# A nanobody against the helical face of the Cas9 HNH domain

The surface this nanobody covers is a mostly helical patch on the HNH domain of the CRISPR-associated endonuclease Cas9 from Neisseria meningitidis serogroup A, where aromatic and aliphatic side chains lie among charged ones. All structures and binding effects described here are computed, not measured.

Target sequence: SFKDRKEIEKRQEENRKDREKAAAKFREYFPNFVGEPKSKDILKLRLYEQQHGKCLYSGKEINLGRLNEKGYVEIDHALPFSRTWDDSFNNKVLVLGSENQNKGNQTPYEYFNGKDNSREWQEFKARVETSRFPRSKKQRILLQKFDEDGFKERNL

Starting nanobody: QLQLVESGGGLVQAGGSMRLSCAASGTFDLSRMGWHRQAPGKQRELVAKIIYNYIIYDDSVKGRFTISRDNTKNTVYLQMNSLKVEDTAVYYCAADLSFTDPERYWGQGTQVTVSS

Predicted structure:
């Protein structure tokens, strides 16, 4: 309807203004960045802030000045994409590139030996809970069990 | 209420030094703070920015100015050495509450005048 189209146009204009403001602030933070920042570049900075400047998997500090350096950090699917088909923001986290290689096709619960309530799992869970992620994202990242087929069906 | 109050400005001879302070009210997070300046007839421009442990300087002040932060005093500083006449401006403290918040918070400014 006419009202529905006006609401869609208003939301689209608000999103565009927010994106431009984020890009402008990004350029101020990284004045030597070549070209226009893309969505992935902005997401790295957002995740950096939400994770209190630390790699989510290891808890090691991320050097903000190296954020845009090739290979230094990666945006990872916390629940592996091959098992979930979940490419949503709720499944994306910021990690040091060196740390991501060790996790592979495992969930965080599997990787950190969560079934044994390991120290590593307890520390990871605490990092997620103290993050500035929304509740739904925290729940996604901390999933212990899930129906892979049902999960993939929902993400088609 | 967030309030940023600059102090330390005044008149100084070229080649001199001056330290500006920016006191923040309350328990404000000083992780993303900056100093900007506005000379007469010019647009406000970034001088220095401190973002967590990452620091940015405008090329015109590199090696002469130093930004620093004291979280126990809830204060950000700008140490200005080897001052030049072209450094004359109103200096403003600025705060970004987060990257995703589009609003920037400003102090009232402090005048720095460098005489030859």
């Amino acid at each position: 309807s006419f009202k529905d189209r006006k609401e869609i146009e208003k939301r689209q204009e608000e999103n565009r203004k927010d994106r431009e403001k984020a890009a402008a602030k990004f350029r101020e933070y990284f004045p030597n960045f070549v070209g226009e920042p893309k969505s992935k570049d902005i997401l790295k900075l957002r995740l950096y802030e939400q994770q209190h400047g630390k790699c989510l998997y290891s808890g090691k500090e991320i050097n903000l000045g190296r954020l845009n350096e090739k290979g230094y950090v990666e945006i990872d699917h916390a629940l592996p994409f091959s098992r979930t088909w979940d490419d949503s923001f709720n499944n994306k986290v910021l990690v040091l590139g060196s740390e991501n290689q060790n996790k592979g096709n495992q969930t965080p619960y599997e990787y950190f030996n969560g079934k044994d309530n390991s120290r590593e799992w307890q520390e990871f869970k605490a990092r997620v809970e103290t993050s500035r992620f929304p509740r739904s994202k925290k729940q996604r990242i901390l999933l212990q069990k899930f129906d892979e087929d049902g999960f993939k069906e929902r993400n088609l | 209420q967030l309030q940023l109050v600059e102090s330390g400005g005044g008149l100084v001879q070229a080649g001199g030094s001056m330290r500006l302070s920016c006191a923040a009210s309350g328990t404000f997070d000083l992780s993303r703070m900056g100093w900007h300046r506005q000379a007469p007839g010019k647009q406000r421009e970034l001088v220095a920015k401190i973002i967590y442990n990452y620091i940015i300087y405008d090329d015109s002040v590199k090696g002469r100015f130093t930004i620093s932060r004291d979280n126990t005093k809830n204060t950000v500083y700008l140490q200005m050495n080897s001052l030049k006449v072209e450094d004359t401006a109103v200096y403003y403290c600025a705060a970004d509450l987060s990257f995703t918040d589009p609003e920037r918070y400003w102090g009232q400014g402090t005048q720095v005048t460098v005489s030859s």

Numbering is sequential along each chain and follows no antibody scheme. In the starting model, the binder's CDR3 sets F99 against target A22, K25, F26, Y29, I42, L45 and E49. CDR2 covers target Y29, F30, P31, Y48, L64 and G65. Binder K49 and R104 form salt bridges with target E28, while R32 in CDR1 lies near target R132.

Every mutation is in the binder. Each variant is built on the best design so far, the incumbent, and compared with it.

## The CDR3 contact patch and its neighbors

Adding F99Y to the binder should make binding weaker. The phenylalanine occupies a largely nonpolar pocket, and with tyrosine the complex cannot be modelled reliably. The extra hydroxyl may be hard to accommodate in this particular sequence, but there are no dependable contacts to show why.

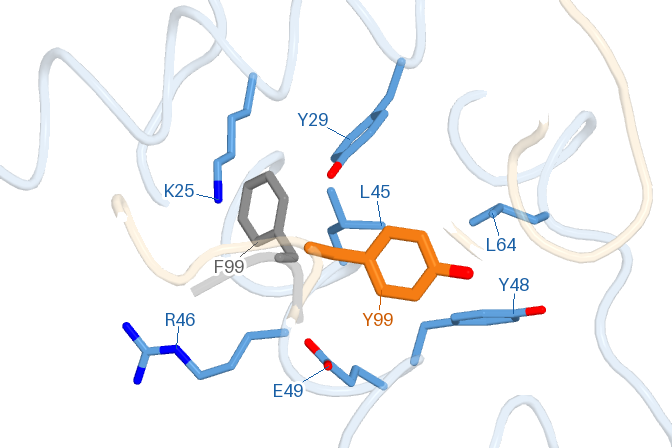
F99Y near target K25, Y29, L45 and E49, with the old side chain in gray, the new one in orange and target residues in blue. In every panel, a dashed line is a polar contact in that particular model; some don't hold up in repeat predictions, and the text doesn't count them.

Once Y52F + P102F is introduced, the predicted interaction stays about the same. In CDR2, F52 rests against target Y48 as the tyrosine does. In CDR3, F102 extends the proline's contact with target K21 to D18 and A22. Binder I56 and D96 lose their packing against target P31 and K25, respectively, which may offset that gain.

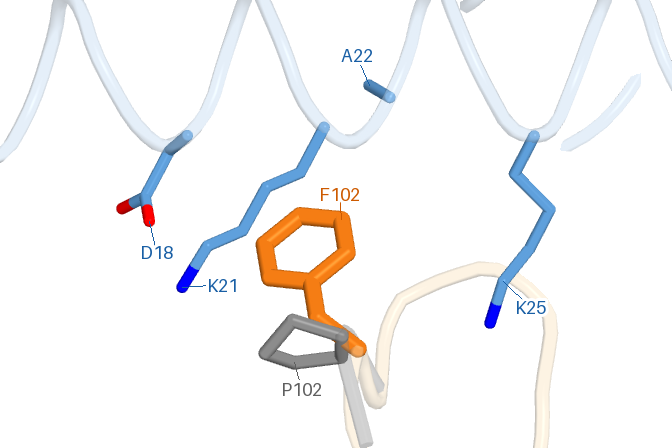
P102F beside target D18, K21, A22 and K25.

The effect of R32L on binding is predicted to be neutral. Leucine removes a positive charge near target R132 but only grazes target Y29 and E49. Binder Y52 trades target Y48 for hydrogen bonds to target E49 and R132, and CDR2 gives up some other packing. The starting design remains the incumbent.

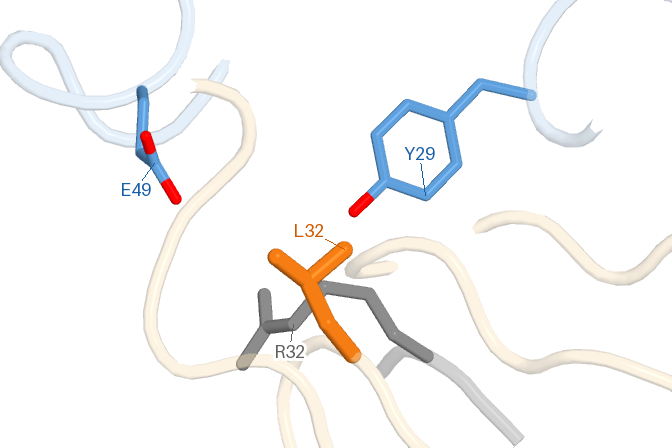
R32L with target Y29 and E49.

Adding P102Y should weaken binding. The ring reaches target A22 as well as K21, but binder D101 loses its backbone hydrogen bond to target K25, and binder K49 comes away from target Y29. Those losses plausibly outweigh the added surface.

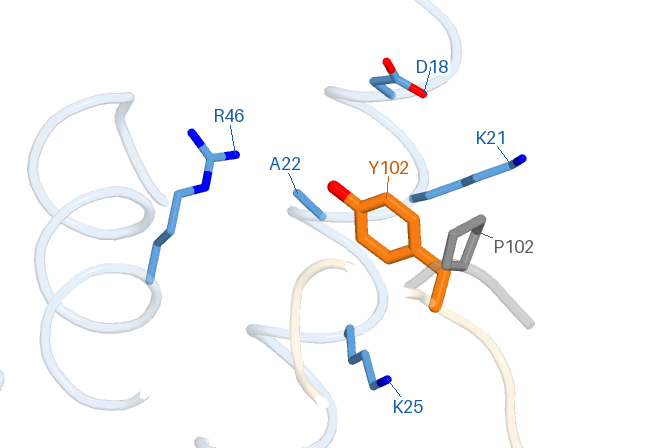
P102Y alongside target D18, K21, A22 and K25.

With T100Y in CDR3, the modelled interaction persists essentially unaltered. Tyrosine keeps the contact with target R46, adds target A22 and I42, and hydrogen bonds to the latter's backbone. Neighboring binder F99 gains some contacts but leaves target A22, and other packing is lost, suggesting a rearrangement with no net benefit.

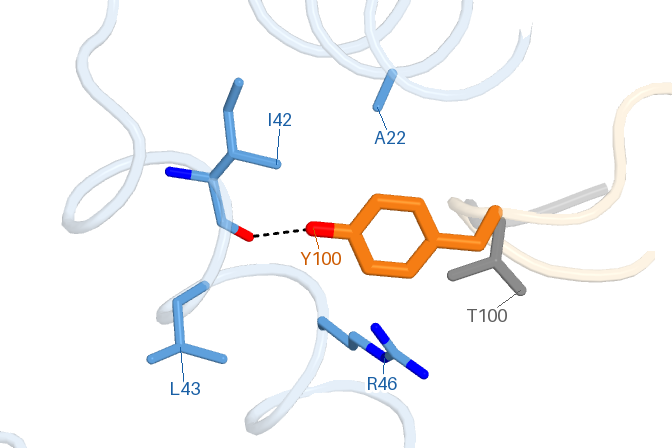
T100Y among target A22, I42, L43 and R46.

## Around target Y29, L64 and E49

The predicted effect of I56L + D96W is severely detrimental. In the incumbent, CDR2's I56 lies against target Y29 and P31, and CDR3's D96 against target K25. The variant has no trustworthy binding geometry. A bulky indole may fit poorly between the charged target residues K25 and E28, although neither mutation is tested alone.

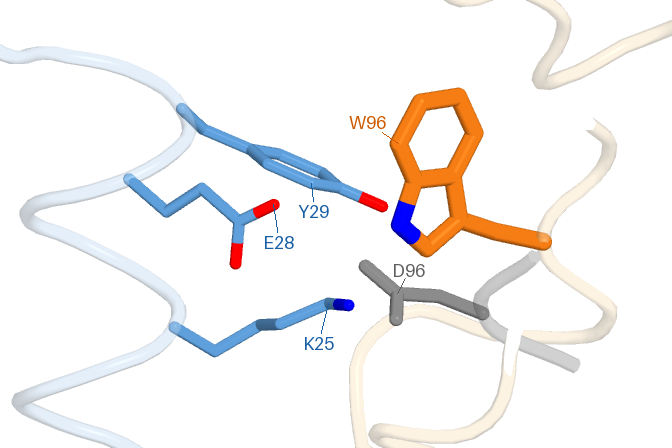
D96W near target K25, E28 and Y29.

Adding Y54L should make binding slightly tighter, and this variant becomes the incumbent. The smaller CDR2 side chain keeps target F30 and L64 while letting go of G65, and binder Y52 now reaches target L64 too. Leucine seems sufficient for this nonpolar patch and may leave its neighbor more room.

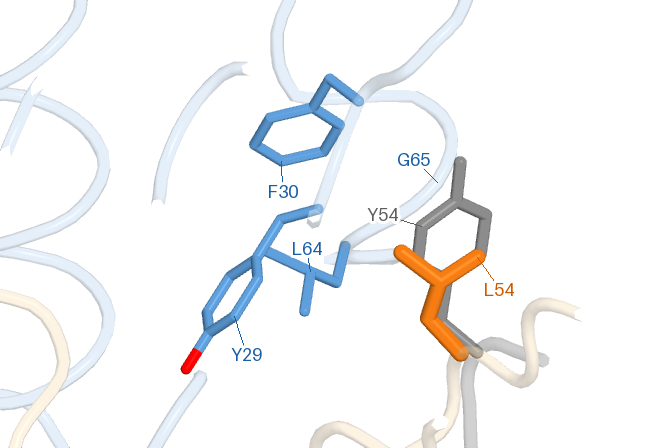
Y54L with target Y29, F30, L64 and G65.

Once R32K + D101Q is introduced, predicted binding holds steady. Lysine reproduces both the arginine's salt bridge to target E49 and its closeness to the like-charged target R132. Binder Q101 retains the backbone hydrogen bond to target K25, a kind of contact that need not depend on the side chain. Neither mutation is kept.

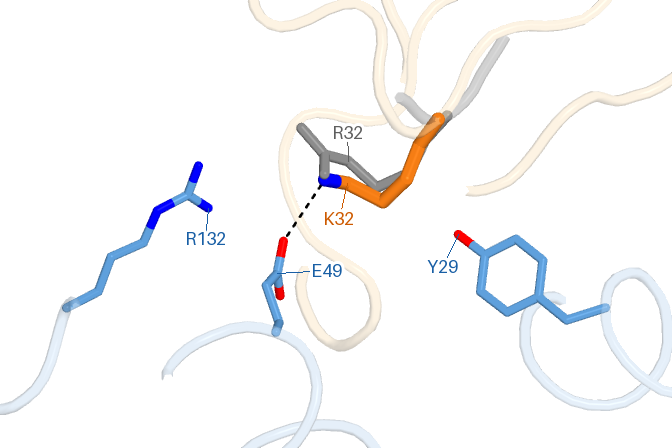
R32K near target Y29, E49 and R132.

## The pocket between target F26 and L45

The computed effect of F99T on binding is favorable, and it joins Y54L in the incumbent. Threonine gives up target K25 and F26 but keeps Y29, L45 and E49, and it adds a hydrogen bond to target E49 beside the existing backbone one. Binder Y52 also bonds to that glutamate, and binder T100 settles against target I42 and L45. Better polar pairing appears to repay the loss of the ring.

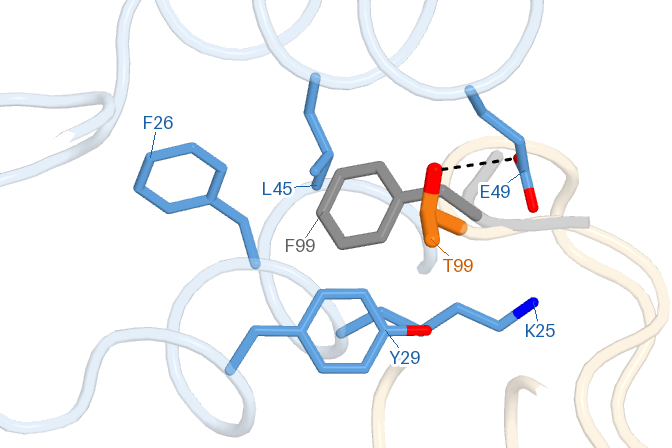
F99T among target K25, F26, Y29, L45 and E49.

Adding I56V + T99R should make binding far weaker. The nanobody can no longer be placed with confidence. Arginine puts a long, charged side chain where threonine meets target Y29 and L45, which is a plausible cause. Valine also shortens the side chain that covers target Y29 and P31, so the blame cannot be assigned.

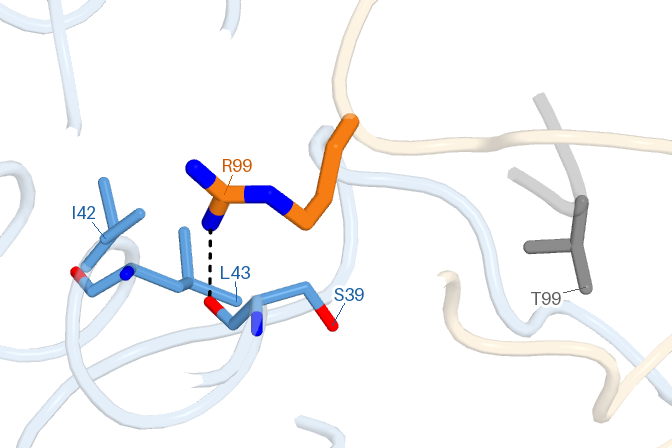
T99R with target S39, I42 and L43, the previous binder superimposed on the variant's pose.

With R32K + I56H, the interaction is expected to stay much as it is. Lysine preserves the salt bridge to target E49. Histidine covers target Y29 and P31 as isoleucine does and adds a hydrogen bond to the backbone of that tyrosine. Binder T100 loses target I42 and L45, however, perhaps cancelling the benefit, and the incumbent stands.

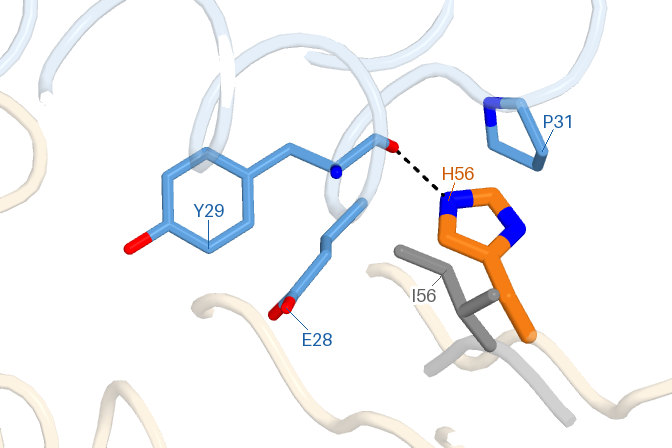
I56H beside target E28, Y29 and P31.

The effect of D96E + T99F is predicted to be detrimental. Phenylalanine restores broad packing in the pocket, but target E49 loses its hydrogen bonds from the threonine side chain and from binder Y52. Binder E96 keeps the aspartate's links to target K25 and Y29 while coming close to the like-charged target E28. Either change could account for the decline.

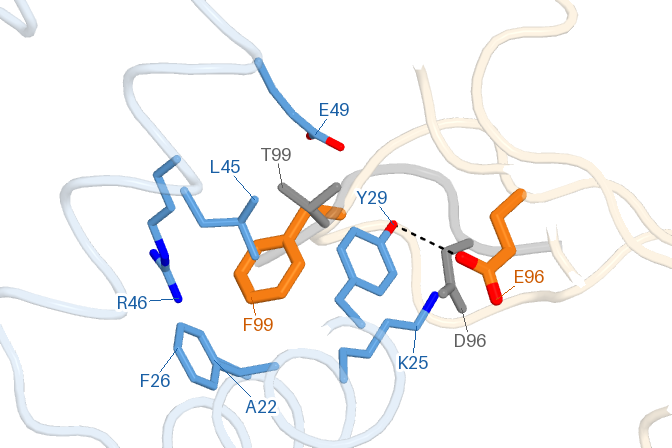
D96E + T99F with target K25, F26, Y29, L45 and E49.

Adding R32L + T99Y should tighten binding, and both mutations are carried forward. Tyrosine fills the pocket, adding target A22, K25, F26 and I42 to the threonine's packing partners, and it hydrogen bonds to the backbone of target A22. Leucine rests on target Y29, giving up the salt bridge to target E49 along with the repulsion from target R132.

On the starting design, tyrosine at binder position 99 is unfavorable and R32L is neutral. Their success here suggests that they depend on each other, on binder L54, or on both.

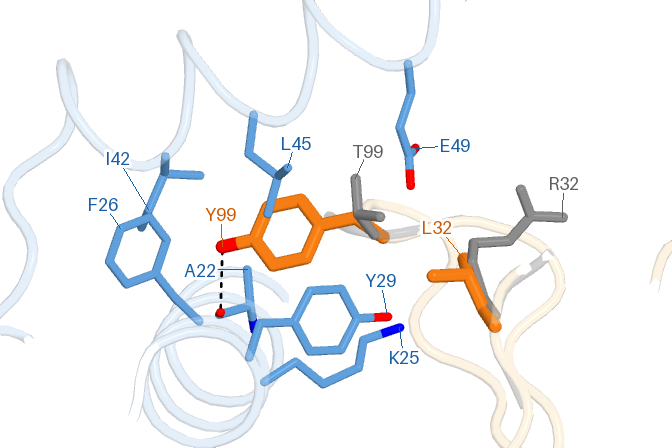
R32L + T99Y with target A22, K25, F26, Y29, I42, L45 and E49.

## The rim at target K21, L64 and P31

Once P102F is introduced, the predicted interaction strengthens, giving a new incumbent. Proline only brushes target D18 and K21 at this stage, whereas phenylalanine lies across both and reaches A22, with no other contacts changing. The ring probably benefits from the nonpolar stem of the lysine. The earlier variants with a ring here both lose contacts elsewhere, which may be why they bring no gain.

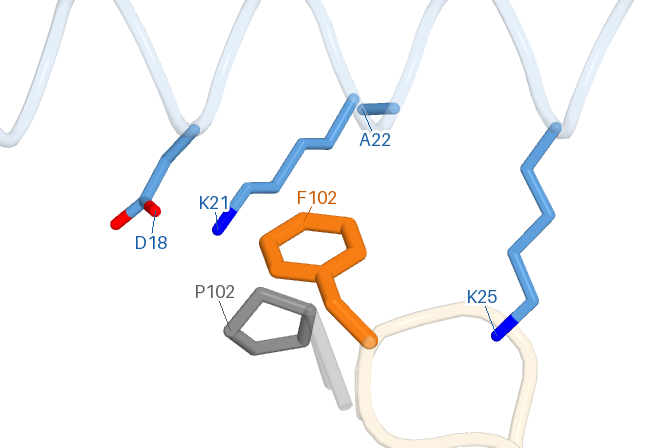
P102F with target D18, K21, A22 and K25.

The modelled effect of L54N on binding is slightly detrimental. Asparagine still touches target L64, and binder N53 gains a hydrogen bond to target E61, so the contacts alone do not explain the result. A polar amide may simply be a poorer partner for the target's leucine.

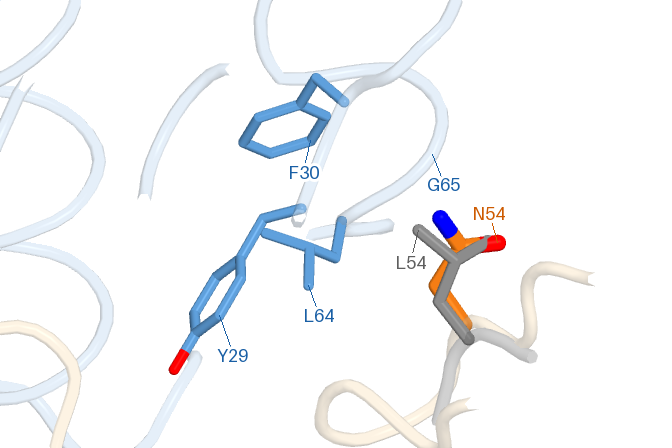
L54N near target Y29, F30, L64 and G65.

Adding L32I + I56R should make binding a little weaker. Isoleucine maintains the contact with target Y29, while arginine exchanges packing against target P31 for a hydrogen bond to the backbone of target Y29. Uncovering the proline may cost more than the bond returns, though the altered branching at binder position 32 could also matter.

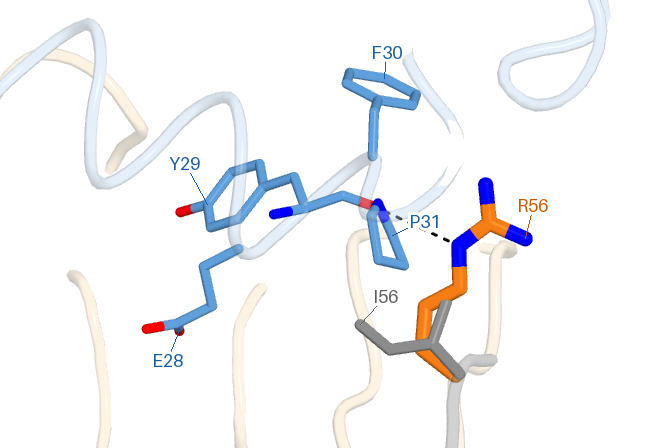
I56R beside target E28, Y29, F30 and P31.

## The helix bearing target K25, E28 and Y29

Once L32F + S98L is introduced, the predicted interaction weakens sharply. In the incumbent, binder L32 touches target Y29, and S98 in CDR3 makes a backbone hydrogen bond to target K25. Enlarging both could crowd the loops, but the variant's placement is too uncertain to confirm this.

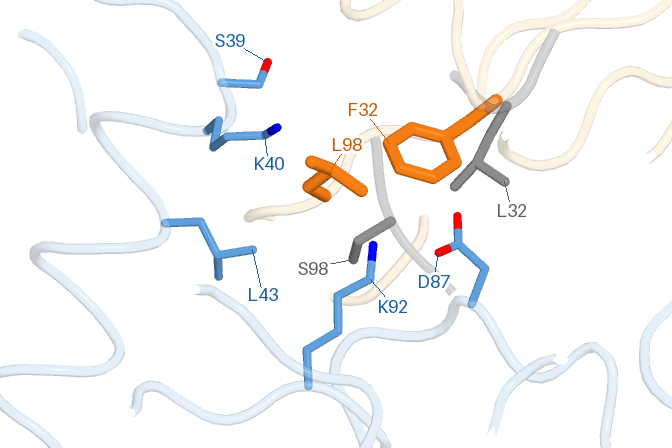
L32F + S98L with target S39, K40, L43, D87 and K92, the previous binder superimposed on the variant's pose.

The effect of K49M + D96F on binding is expected to be strongly detrimental, and no reliable complex emerges. The mutations remove CDR2's salt bridge to target E28 and the aspartate that hydrogen bonds to target Y29. Nonpolar replacements can supply neither interaction, which probably outweighs any relief of the repulsion between binder D96 and target E28.

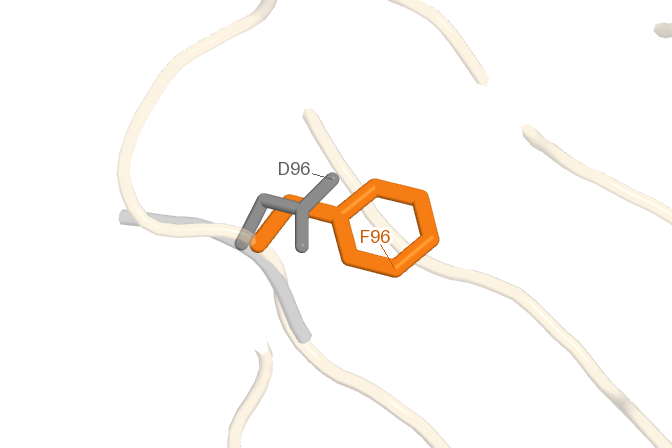
D96F, with the previous binder superimposed on the variant's pose.

## The interface as a whole

The best design carries R32L + Y54L + F99Y + P102F relative to the start. It is predicted to bind far better, and its interface is modelled with confidence.

Final nanobody: QLQLVESGGGLVQAGGSMRLSCAASGTFDLSLMGWHRQAPGKQRELVAKIIYNLIIYDDSVKGRFTISRDNTKNTVYLQMNSLKVEDTAVYYCAADLSYTDFERYWGQGTQVTVSS

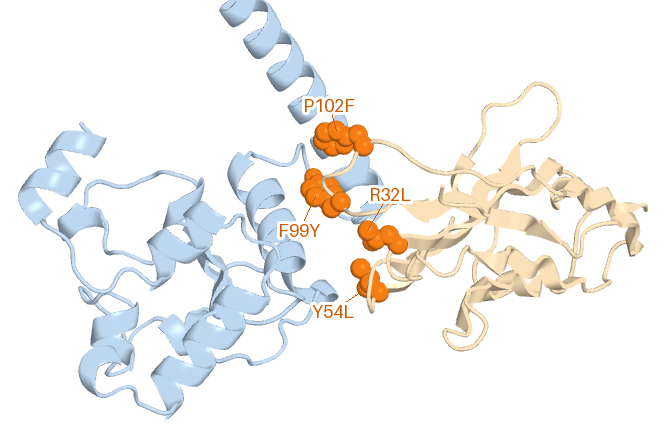
The final complex, with the target in pale blue, the binder in pale orange and side chains that differ from the start as orange spheres.

The predictions favor a binder centered on position 99, in the pocket lined by target F26, Y29, I42 and L45. A hydroxyl-bearing side chain serves well when it finds a partner: threonine bonding to target E49, or, in a binder with leucines at 32 and 54, tyrosine reaching the backbone of target A22. Around that center, they favor moderately sized nonpolar side chains at binder positions 32, 54 and 56, facing target Y29, L64 and P31, respectively. Phenylalanine suits binder position 102, provided the other contacts hold.

The best model also retains a polar network. Binder K49 and R104 pair with target E28, binder D96 bonds to target Y29, binder Y52 bonds to target E49, and CDR3 makes backbone hydrogen bonds with target K25.

The predictions argue against arginine at binder position 99, aromatics at 96, added bulk at 32 and 98, and removal of the charge at 49, though each warning comes from paired mutations. They also give little reward to new contacts gained at the expense of existing ones.